Student: The target is the pyocin immunity protein from Pseudomonas.

Target sequence: MTVSIIDYINGLGKRWRVLAENGTLTNQRPVGLYAGAQVLCLFPVTGVALEFDLEDEILQRVHVITQASELRGPSYQGALPGDLDGVCNKAEVRAKLGKAVKEVGPVKLSEPVGMVGGWDGFHYAMKDGEVLFLMVRYTLSDSVESITFEKARALQH

Starting minibinder sequence: MSKEEIKVRIEQMRFYVIRARDRLSRKADDDDEETPKVRRKLRDYAEQLVKALMALEKEEKKEKRK

Predicted starting complex, target first:
């Protein structure tokens, strides 16, 4: 059964057990990568990392690598959700998603990471009305290097 | 460390680098007290990743004899 990235994103806020039972994930349990880890992870397909809360195993973030590198590893090769599919750079992201709620330009990080092109944060409304927060990270040439999806924090209090 | 163990280490470090990048992205600029800690973790994980990548390259060269 082929699972799309949208299925992982729709899994945000659900427990690992629910996702395994409904076929979104296999029965492979998420793991902590070292003693004292604060999160659990799964790598369901190339270029995608799922981050779960340690205690309640709720899926908290979906990390998608959109441009390969030694530090990021291989990229996700499938389609991205609707507005994001085929989007390659900062200008296209902003044209599709509108005004970012957070914008950071080029930043020098400590070696070996070095210079990066910054990042944009967006509130993103899903078709079912759920609002996500997207963090889009850029290379120095403004190409999209990775995207992280999570449920938006409740400014909706 | 065997070649397979090095590959596992690389996957682990890539995840922690990605997560640290994400955490840094979410911090307020340099005003957040936790930002220096996240920057240090990012550096440390990235350094460990580079070491593992170099170790893997070395092992692969030893196995690839023309």
């Amino acid at each position: 059964m082929t699972v799309s990235i949208i299925d992982y994103i729709n899994g945000l806020g659900k427990r690992w057990r629910v996702l395994a039972e409904n076929g979104t994930l296999t029965n492979q349990r998420p793991v902590g990568l070292y003693a004292g880890a604060q999160v659990l992870c799964l790598f369901p397909v190339t270029g995608v990392a799922l981050e779960f809360d340690l205690e309640d195993e709720i899926l908290q973030r979906v990390h998608v690598i959109t441009q390969a590198s030694e530090l990021r590893g291989p990229s996700y090769q499938g389609a991205l959700p609707g507005d994001l599919d085929g989007v390659c750079n900062k200008a296209e992201v902003r044209a599709k998603l509108g005004k970012a709620v957070k914008e950071v330009g080029p930043v020098k990080l400590s070696e070996p990471v070095g210079m990066v092109g910054g990042w944009d944060g967006f509130h993103y409304a899903m078709k079912d009305g759920e609002v996500l927060f997207l963090m889009v990270r850029y290379t120095l040439s403004d190409s999209v290097e990775s995207i992280t999806f999570e449920k938006a924090r409740a400014l909706q209090h | 460390m065997s070649k397979e163990e090095i590959k596992v280490r690389i996957e682990q470090m890539r995840f922690y680098v990605i997560r640290a990048r994400d955490r840094l992205s979410r911090k307020a600029d340099d005003d957040d007290e936790e930002t220096p800690k996240v920057r240090r973790k990012l550096r440390d994980y990235a350094e460990q990743l580079v070491k593992a990548l170099m170790a893997l390259e070395k092992e692969e060269k030893k196995e690839k004899r023309k």

All structures here are modeled, and every effect on binding is an estimate that no experiment has checked.

With the starting design as our template, could the swap R19K give the binder a tighter hold on the target?

Tutor: No, the predicted hold stays similar. On the binder's first helix, R19 lies against target V39 and forms a salt bridge with target E51. Lysine keeps that bridge, though it loses V39 and sits near the target's positive R61. The charge seems to matter more than the exact shape. The template keeps R19.

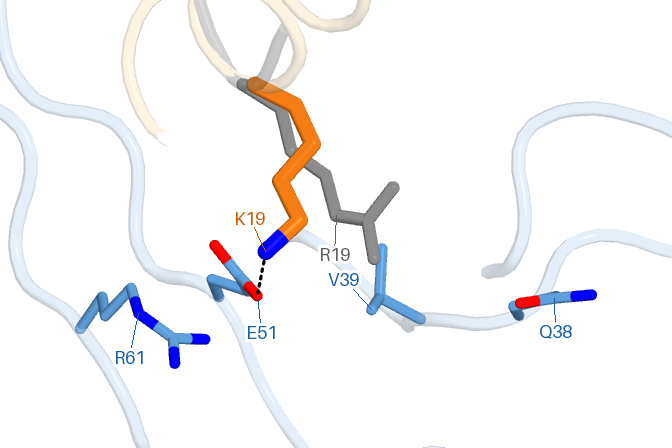
R19K near target Q38, V39, E51 and R61, with the old side chain gray, the new one orange and target residues blue. Dashes in these pictures mark polar contacts in a single prediction; the description keeps to bonds found in a majority of the models.

Student: Would the R14H/Y16L/L53Y mutant bind more weakly than the template, or more strongly?

Tutor: More weakly, by the prediction, and it docks differently. In the template, binder R14 hydrogen-bonds to the backbone of target E70, while binder Y16 rests on target L33 and Y34. In the mutant, H14 only grazes the target around L33, L16 meets target L71 and P112, and position 53, on the second helix, moves from target E70 to Q38. No single swap can be blamed, and none is kept.

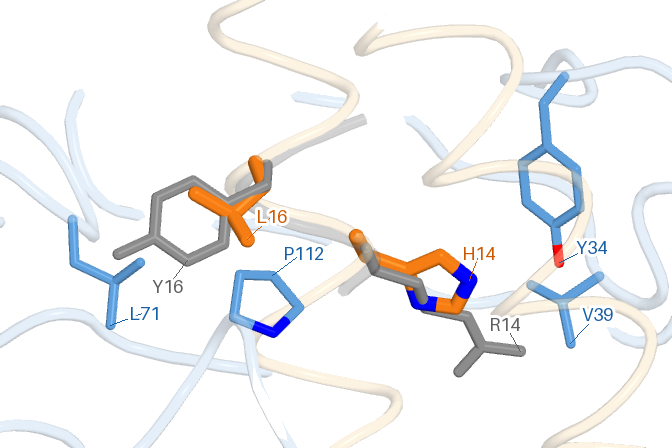
R14H and Y16L with target Y34, V39, L71 and P112, the old binder overlaid on the mutant.

Student: Does E11R/K27R/A46I strengthen how the binder holds onto the target?

Tutor: No, computed binding gets much weaker. Binder R11 leans more fully on target F43, and loop residue 27 loses a faint touch with target K102. Binder A46 meets only target P112, whereas isoleucine also reaches L71 and V113. Meanwhile binder L24, R43 and V50 lose contact with the target loop spanning L109 to P112. Extra bulk may unsettle that fit, though the swaps aren't separated here.

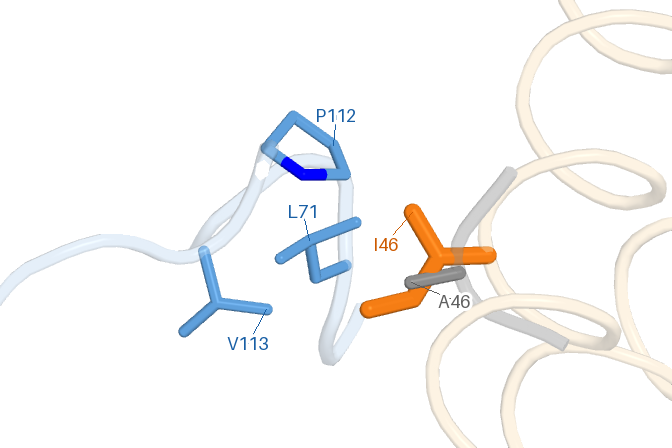
A46I beside target L71, P112 and V113.

Student: Does R14Y/R19P/E47A disrupt the binder's association with the target?

Tutor: Yes, association is predicted to be badly disrupted. No reliable bound arrangement emerges, so there are no new contacts to read. The swaps remove the arginines that engage target E70 and E51, along with a glutamate that hardly reaches the target. Proline also tends to break helices, which may contribute.

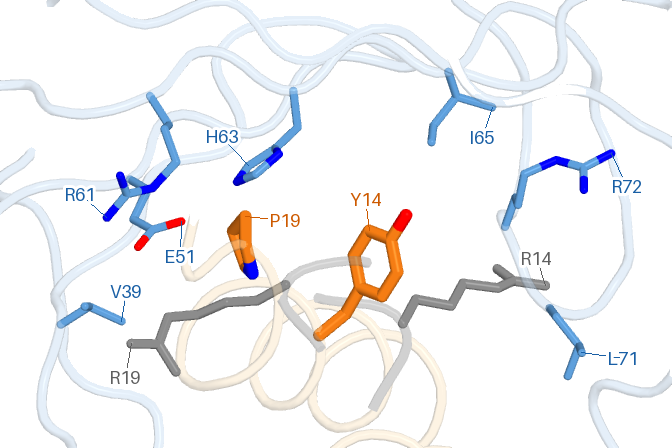
R14Y and R19P overlaid on the template's pose, with target V39, E51, R61, H63, I65, L71 and R72.

Student: If the binder carried F15L, would its binding get stronger?

Tutor: No, it is expected to weaken sharply. F15, on the first helix, spreads across target L33, V39, C41, F43, A49 and E51, a mostly hydrophobic patch formed largely by strands. Leucine no longer reaches V39 or E51, and binder R21 and D22 lose some packing too. I infer that this patch needs the breadth of the aromatic ring as well as its greasiness.

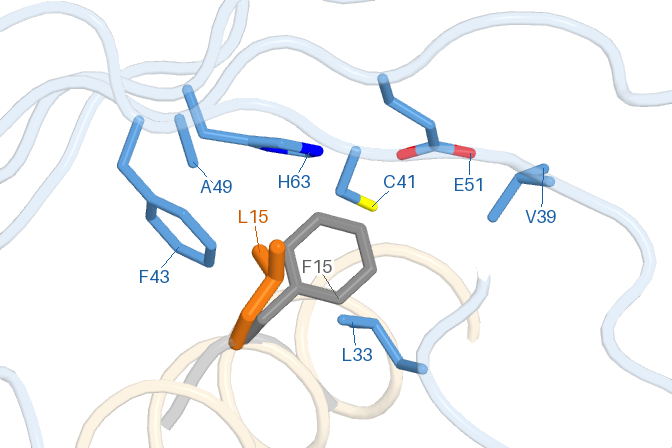
F15L among target L33, V39, C41, F43, A49, E51 and H63.

Student: Could Q12I/Y16V/L49Y give the binder a tighter hold?

Tutor: No, the modeled hold is far looser, with no trustworthy placement on the target. In the template, binder Q12 hydrogen-bonds to the backbone of target L33, Y16 covers target L33 and Y34, and L49 meets target L71. An isoleucine side chain cannot make that hydrogen bond, but any of the swaps could be responsible.

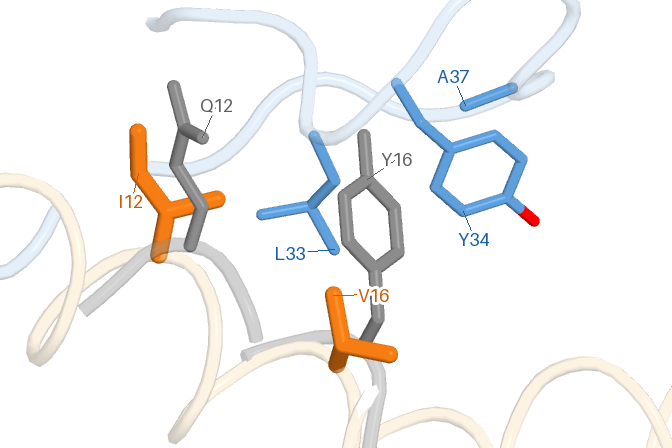
Q12I and Y16V near target L33, Y34 and A37.

Student: Would R21V/S25I/R39Y bind more weakly than the template, or more strongly?

Tutor: Much more weakly, the prediction says. Valine gives up binder R21's salt bridge with target E145. Binder I25 adds contact with target V107 and R137, and Y39 settles on target L109 and S110, yet binder I18 comes away from target H63 and I65. The new packing apparently fails to repay what is lost on the strands.

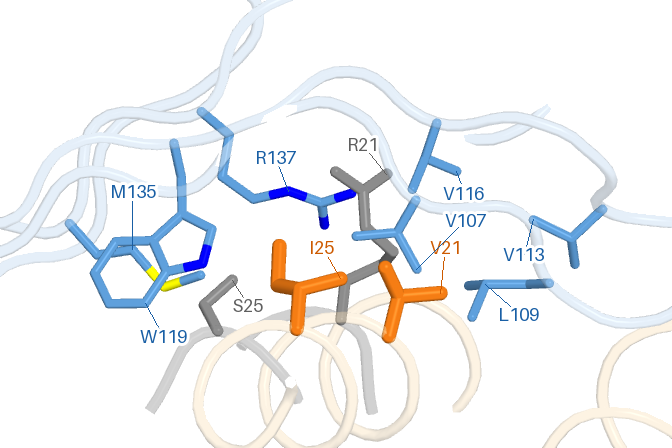
R21V and S25I with target V107, L109, V113, V116, W119, M135 and R137.

Student: Does Q12F strengthen the binder's grip?

Tutor: No, predicted binding gets much weaker, and the binder finds no dependable position. Phenylalanine might seem a natural partner for target L33, but it cannot replace glutamine's hydrogen bond to that residue's backbone. Either the missing bond or the ring's bulk could be the cause.

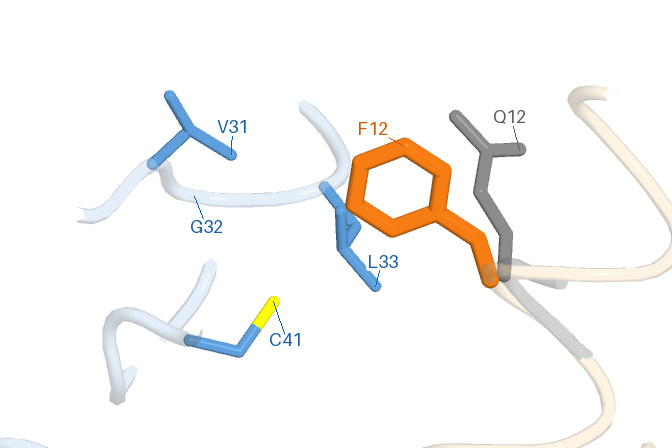
Q12F overlaid on the template's pose, near target V31, G32, L33 and C41.

Student: Does A46R disrupt association with the target?

Tutor: Yes, modeled association is severely disrupted, leaving the docking uncertain. A46, on the binder's second helix, tucks its methyl group against target P112. A long, charged arginine probably fits poorly in such a close, nonpolar spot.

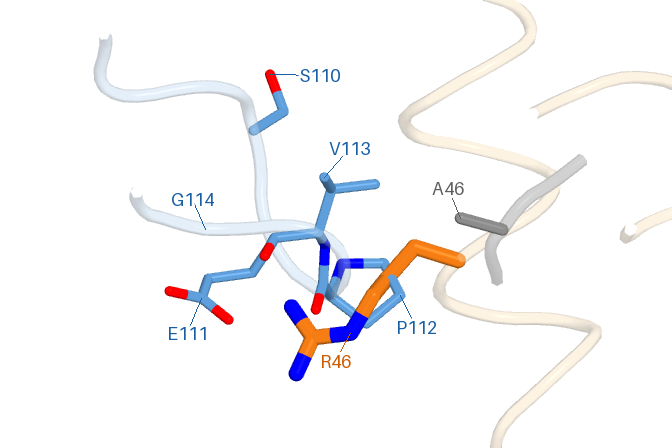
A46R overlaid on the template's pose, beside target S110, E111, P112, V113 and G114.

Student: If the binder carried Y16R, would its binding get stronger?

Tutor: Yes, it is predicted to get stronger. Tyrosine at this first-helix position touches target L33 and Y34, while arginine lies against Y34 alone. Arginine can pair well with an aromatic ring, but the contacts themselves don't explain the gain. Y16R joins the template.

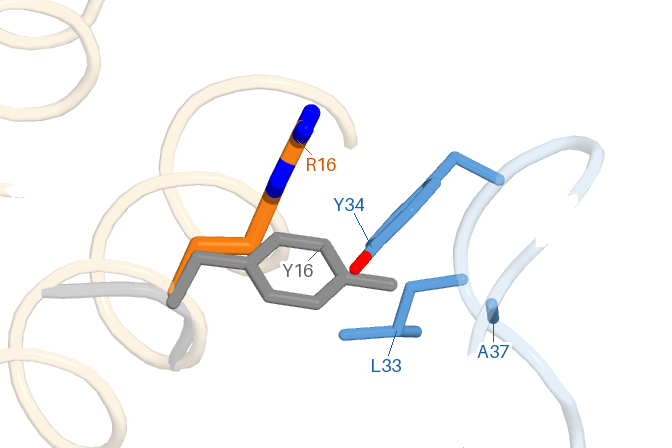
Y16R beside target L33, Y34 and A37.

Student: Could R14K give this template a tighter hold?

Tutor: No, the computed hold is looser. Lysine still touches target G73, but loses the hydrogen bond to the E70 backbone and the contact with R72. Binder E11 also slips off target F43. Arginine's longer reach and broad hydrogen-bonding tip seem better suited to the target loop, so R14 stays.

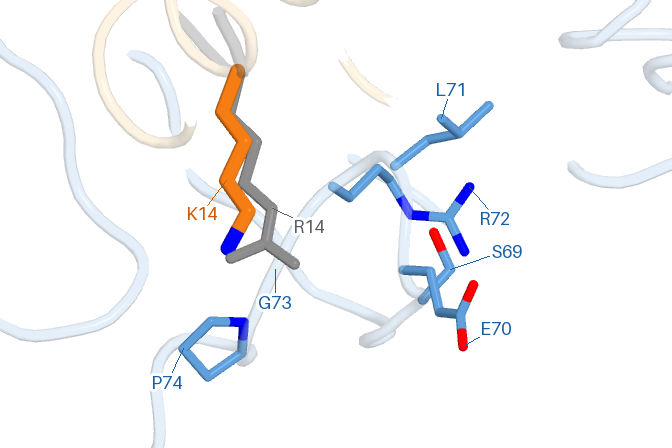
R14K against target S69, E70, L71, R72, G73 and P74.

Student: With Y16R in place, would the R19K mutant bind more weakly than the template, or more strongly?

Tutor: Probably neither, as the predictions are roughly equal. Again lysine keeps the salt bridge to target E51, gives up V39 and approaches R61. Binder R21, D22 and R26 shed some packing at no clear cost. The swap isn't carried forward.

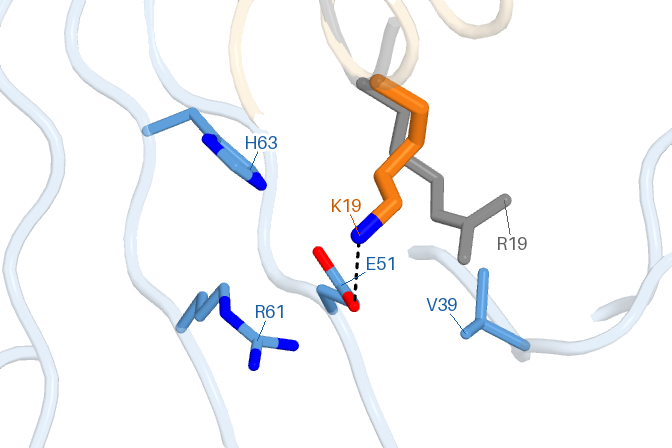
R19K with target V39, E51, R61 and H63.

Student: Does I18T strengthen how the binder holds on?

Tutor: No, predicted binding stays roughly where it is. I18, on the first helix, rests on the target's strand residues H63 and I65, and the smaller, more polar threonine keeps only H63. The I65 contact thus appears dispensable here. The template is unchanged.

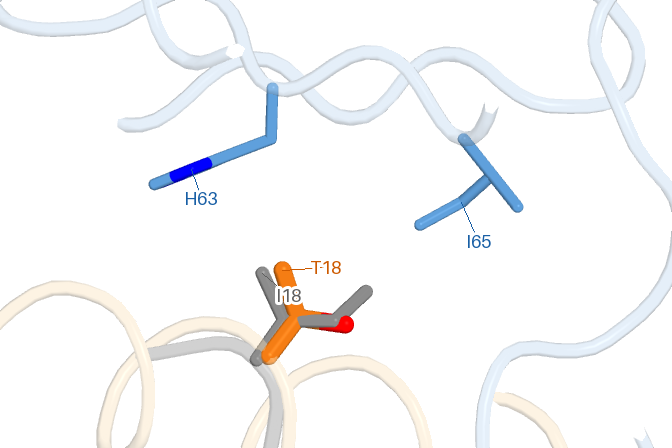
I18T beside target H63 and I65.

Student: Does F15L/I18L/R26D disrupt the association?

Tutor: Yes, heavily, according to the prediction, and no credible complex is found. F15L is already costly alone in the starting design. R26D also puts a negative charge where arginine bridges to target E150 and lies on F133 and M135. Both are plausible causes, and the effect of I18L can't be read from this mixture.

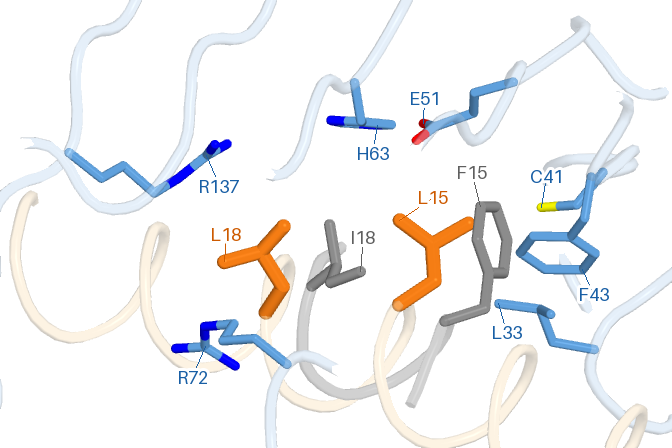
F15L and I18L with target L33, C41, F43, E51, H63, R72 and R137.

Student: If the binder carried R16G/S25N/A46K, would binding get stronger?

Tutor: No, it is expected to weaken greatly, with no convincing bound position. Glycine removes the side chain that meets target Y34 and may loosen the helix. Asparagine enlarges a serine nestled against target W119 and M135, and lysine puts a long, charged chain at the position facing target P112. That recalls A46R, though each swap's share is unknown.

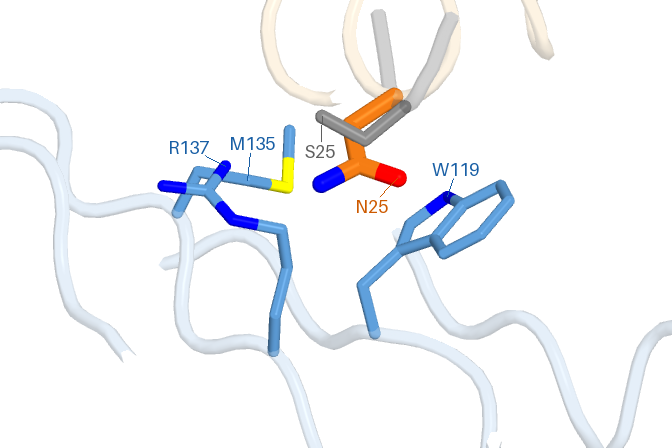
S25N overlaid on the template's pose, with target W119, M135 and R137.

Student: Could E11K/I18L/M54R give the binder a tighter hold?

Tutor: Yes, a tighter hold is predicted. Binder K11 still meets target F43, L18 still meets target H63 and I65, and position 54 has no lasting target contact before or after. Elsewhere, binder F15, D22 and R26 lose some packing, and binder E57 nears the similarly charged target E70. The contacts don't account for the gain, and no swap earns the credit alone. All three enter the template.

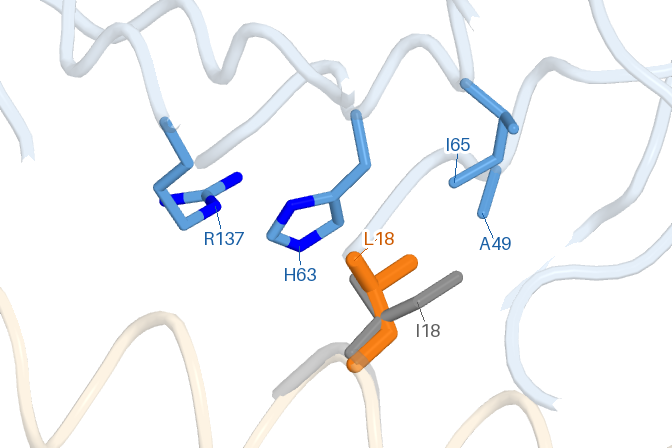
I18L among target A49, H63, I65 and R137.

Student: Would the A46M mutant bind more weakly than this template, or more strongly?

Tutor: More weakly, going by the prediction. Methionine keeps target P112 and adds L71 and V113, as isoleucine does. Since an uncharged replacement also costs something, size is probably part of the trouble at binder position 46. Touching more of the target need not mean fitting it better.

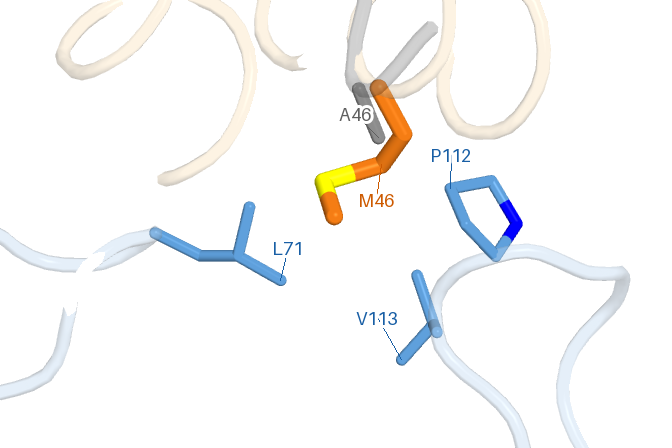
A46M beside target L71, P112 and V113.

Student: Does V38E strengthen the binder's hold?

Tutor: No, computed binding stays about level. Neither valine nor glutamate at this second-helix position keeps in touch with the target, which may be why the added charge matters so little. The template retains V38.

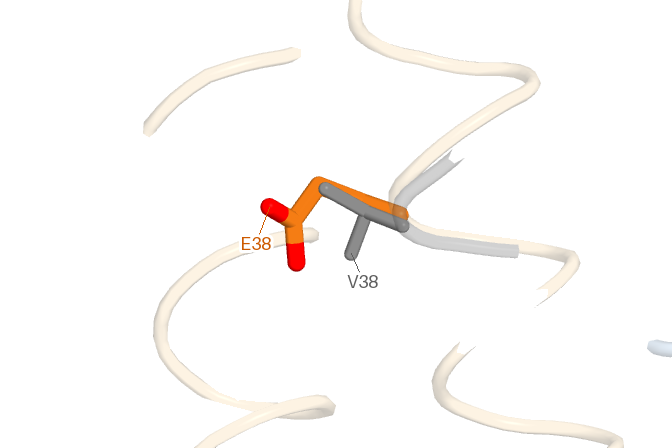
V38E, with no target residue near enough to be drawn.

Student: Does R26E/R43Q/E47K disrupt association with the target?

Tutor: Yes, association is predicted to suffer. Binder Q43 gains hydrogen bonding with target S110, and K47 settles onto target P112. However, E26 loses arginine's salt bridge with target E150 and its contact with F133, and only brushes K102. Binder L18, R39 and L42 lose interactions too. The charge reversal at 26 is a reasonable suspect, though no mutant isolates it.

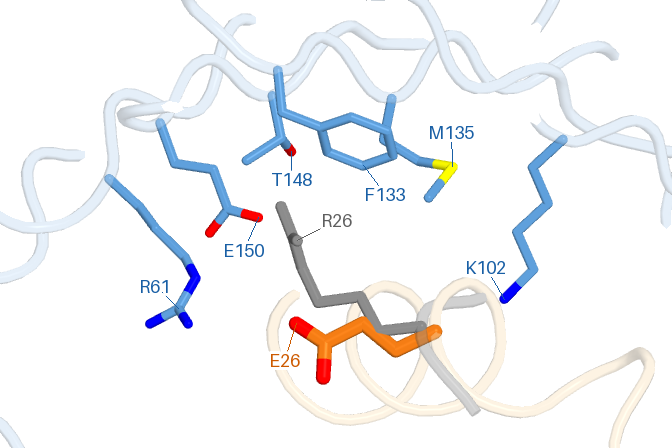
R26E with target R61, K102, F133, M135, T148 and E150.

Student: Which design comes out best overall?

Tutor: The one carrying E11K/Y16R/I18L/M54R, which is predicted to bind better than the start and has a confidently modeled interface.

Its sequence: MSKEEIKVRIKQMRFRVLRARDRLSRKADDDDEETPKVRRKLRDYAEQLVKALRALEKEEKKEKRK

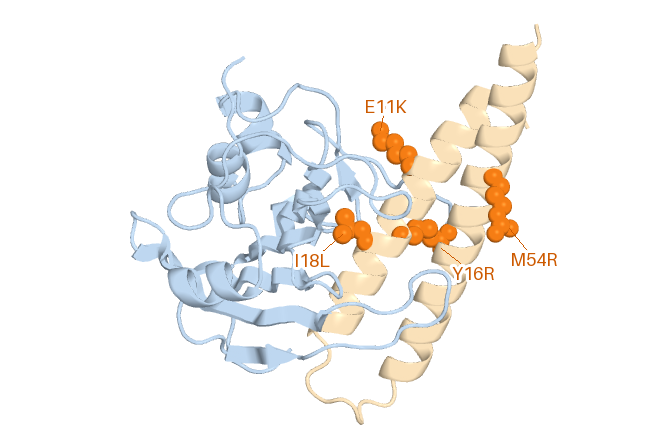
The whole final complex, with the target pale blue, the binder pale orange and the side chains from E11K/Y16R/I18L/M54R as orange spheres.

Student: So what does this target want from a binder?

Tutor: The predictions favor a first helix lying across the target's strands, with a broad aromatic F15 on the patch around target V39, C41 and F43. They also favor Q12 and R14, whose side chains hydrogen-bond to the target backbone at L33 and E70, and arginine over tyrosine at 16, beside target Y34.

Further along, binder R19, R21, D22 and R26 pair with the opposite charges of target E51, E145, R137 and E150, respectively. Lysine serves about equally at 19. The case for R21, R26 and a small S25 beside target W119 rests on combined swaps, and D22 is never varied. Binder position 18 is more forgiving, and K11, L18 and R54 are supported only as a set.

On the second helix, the predictions favor a small alanine at 46 against target P112. They argue against enlarging that residue, shrinking F15, giving up the hydrogen bonds from 12 and 14 or, less certainly, breaking the salt bridges and putting proline or glycine in the first helix.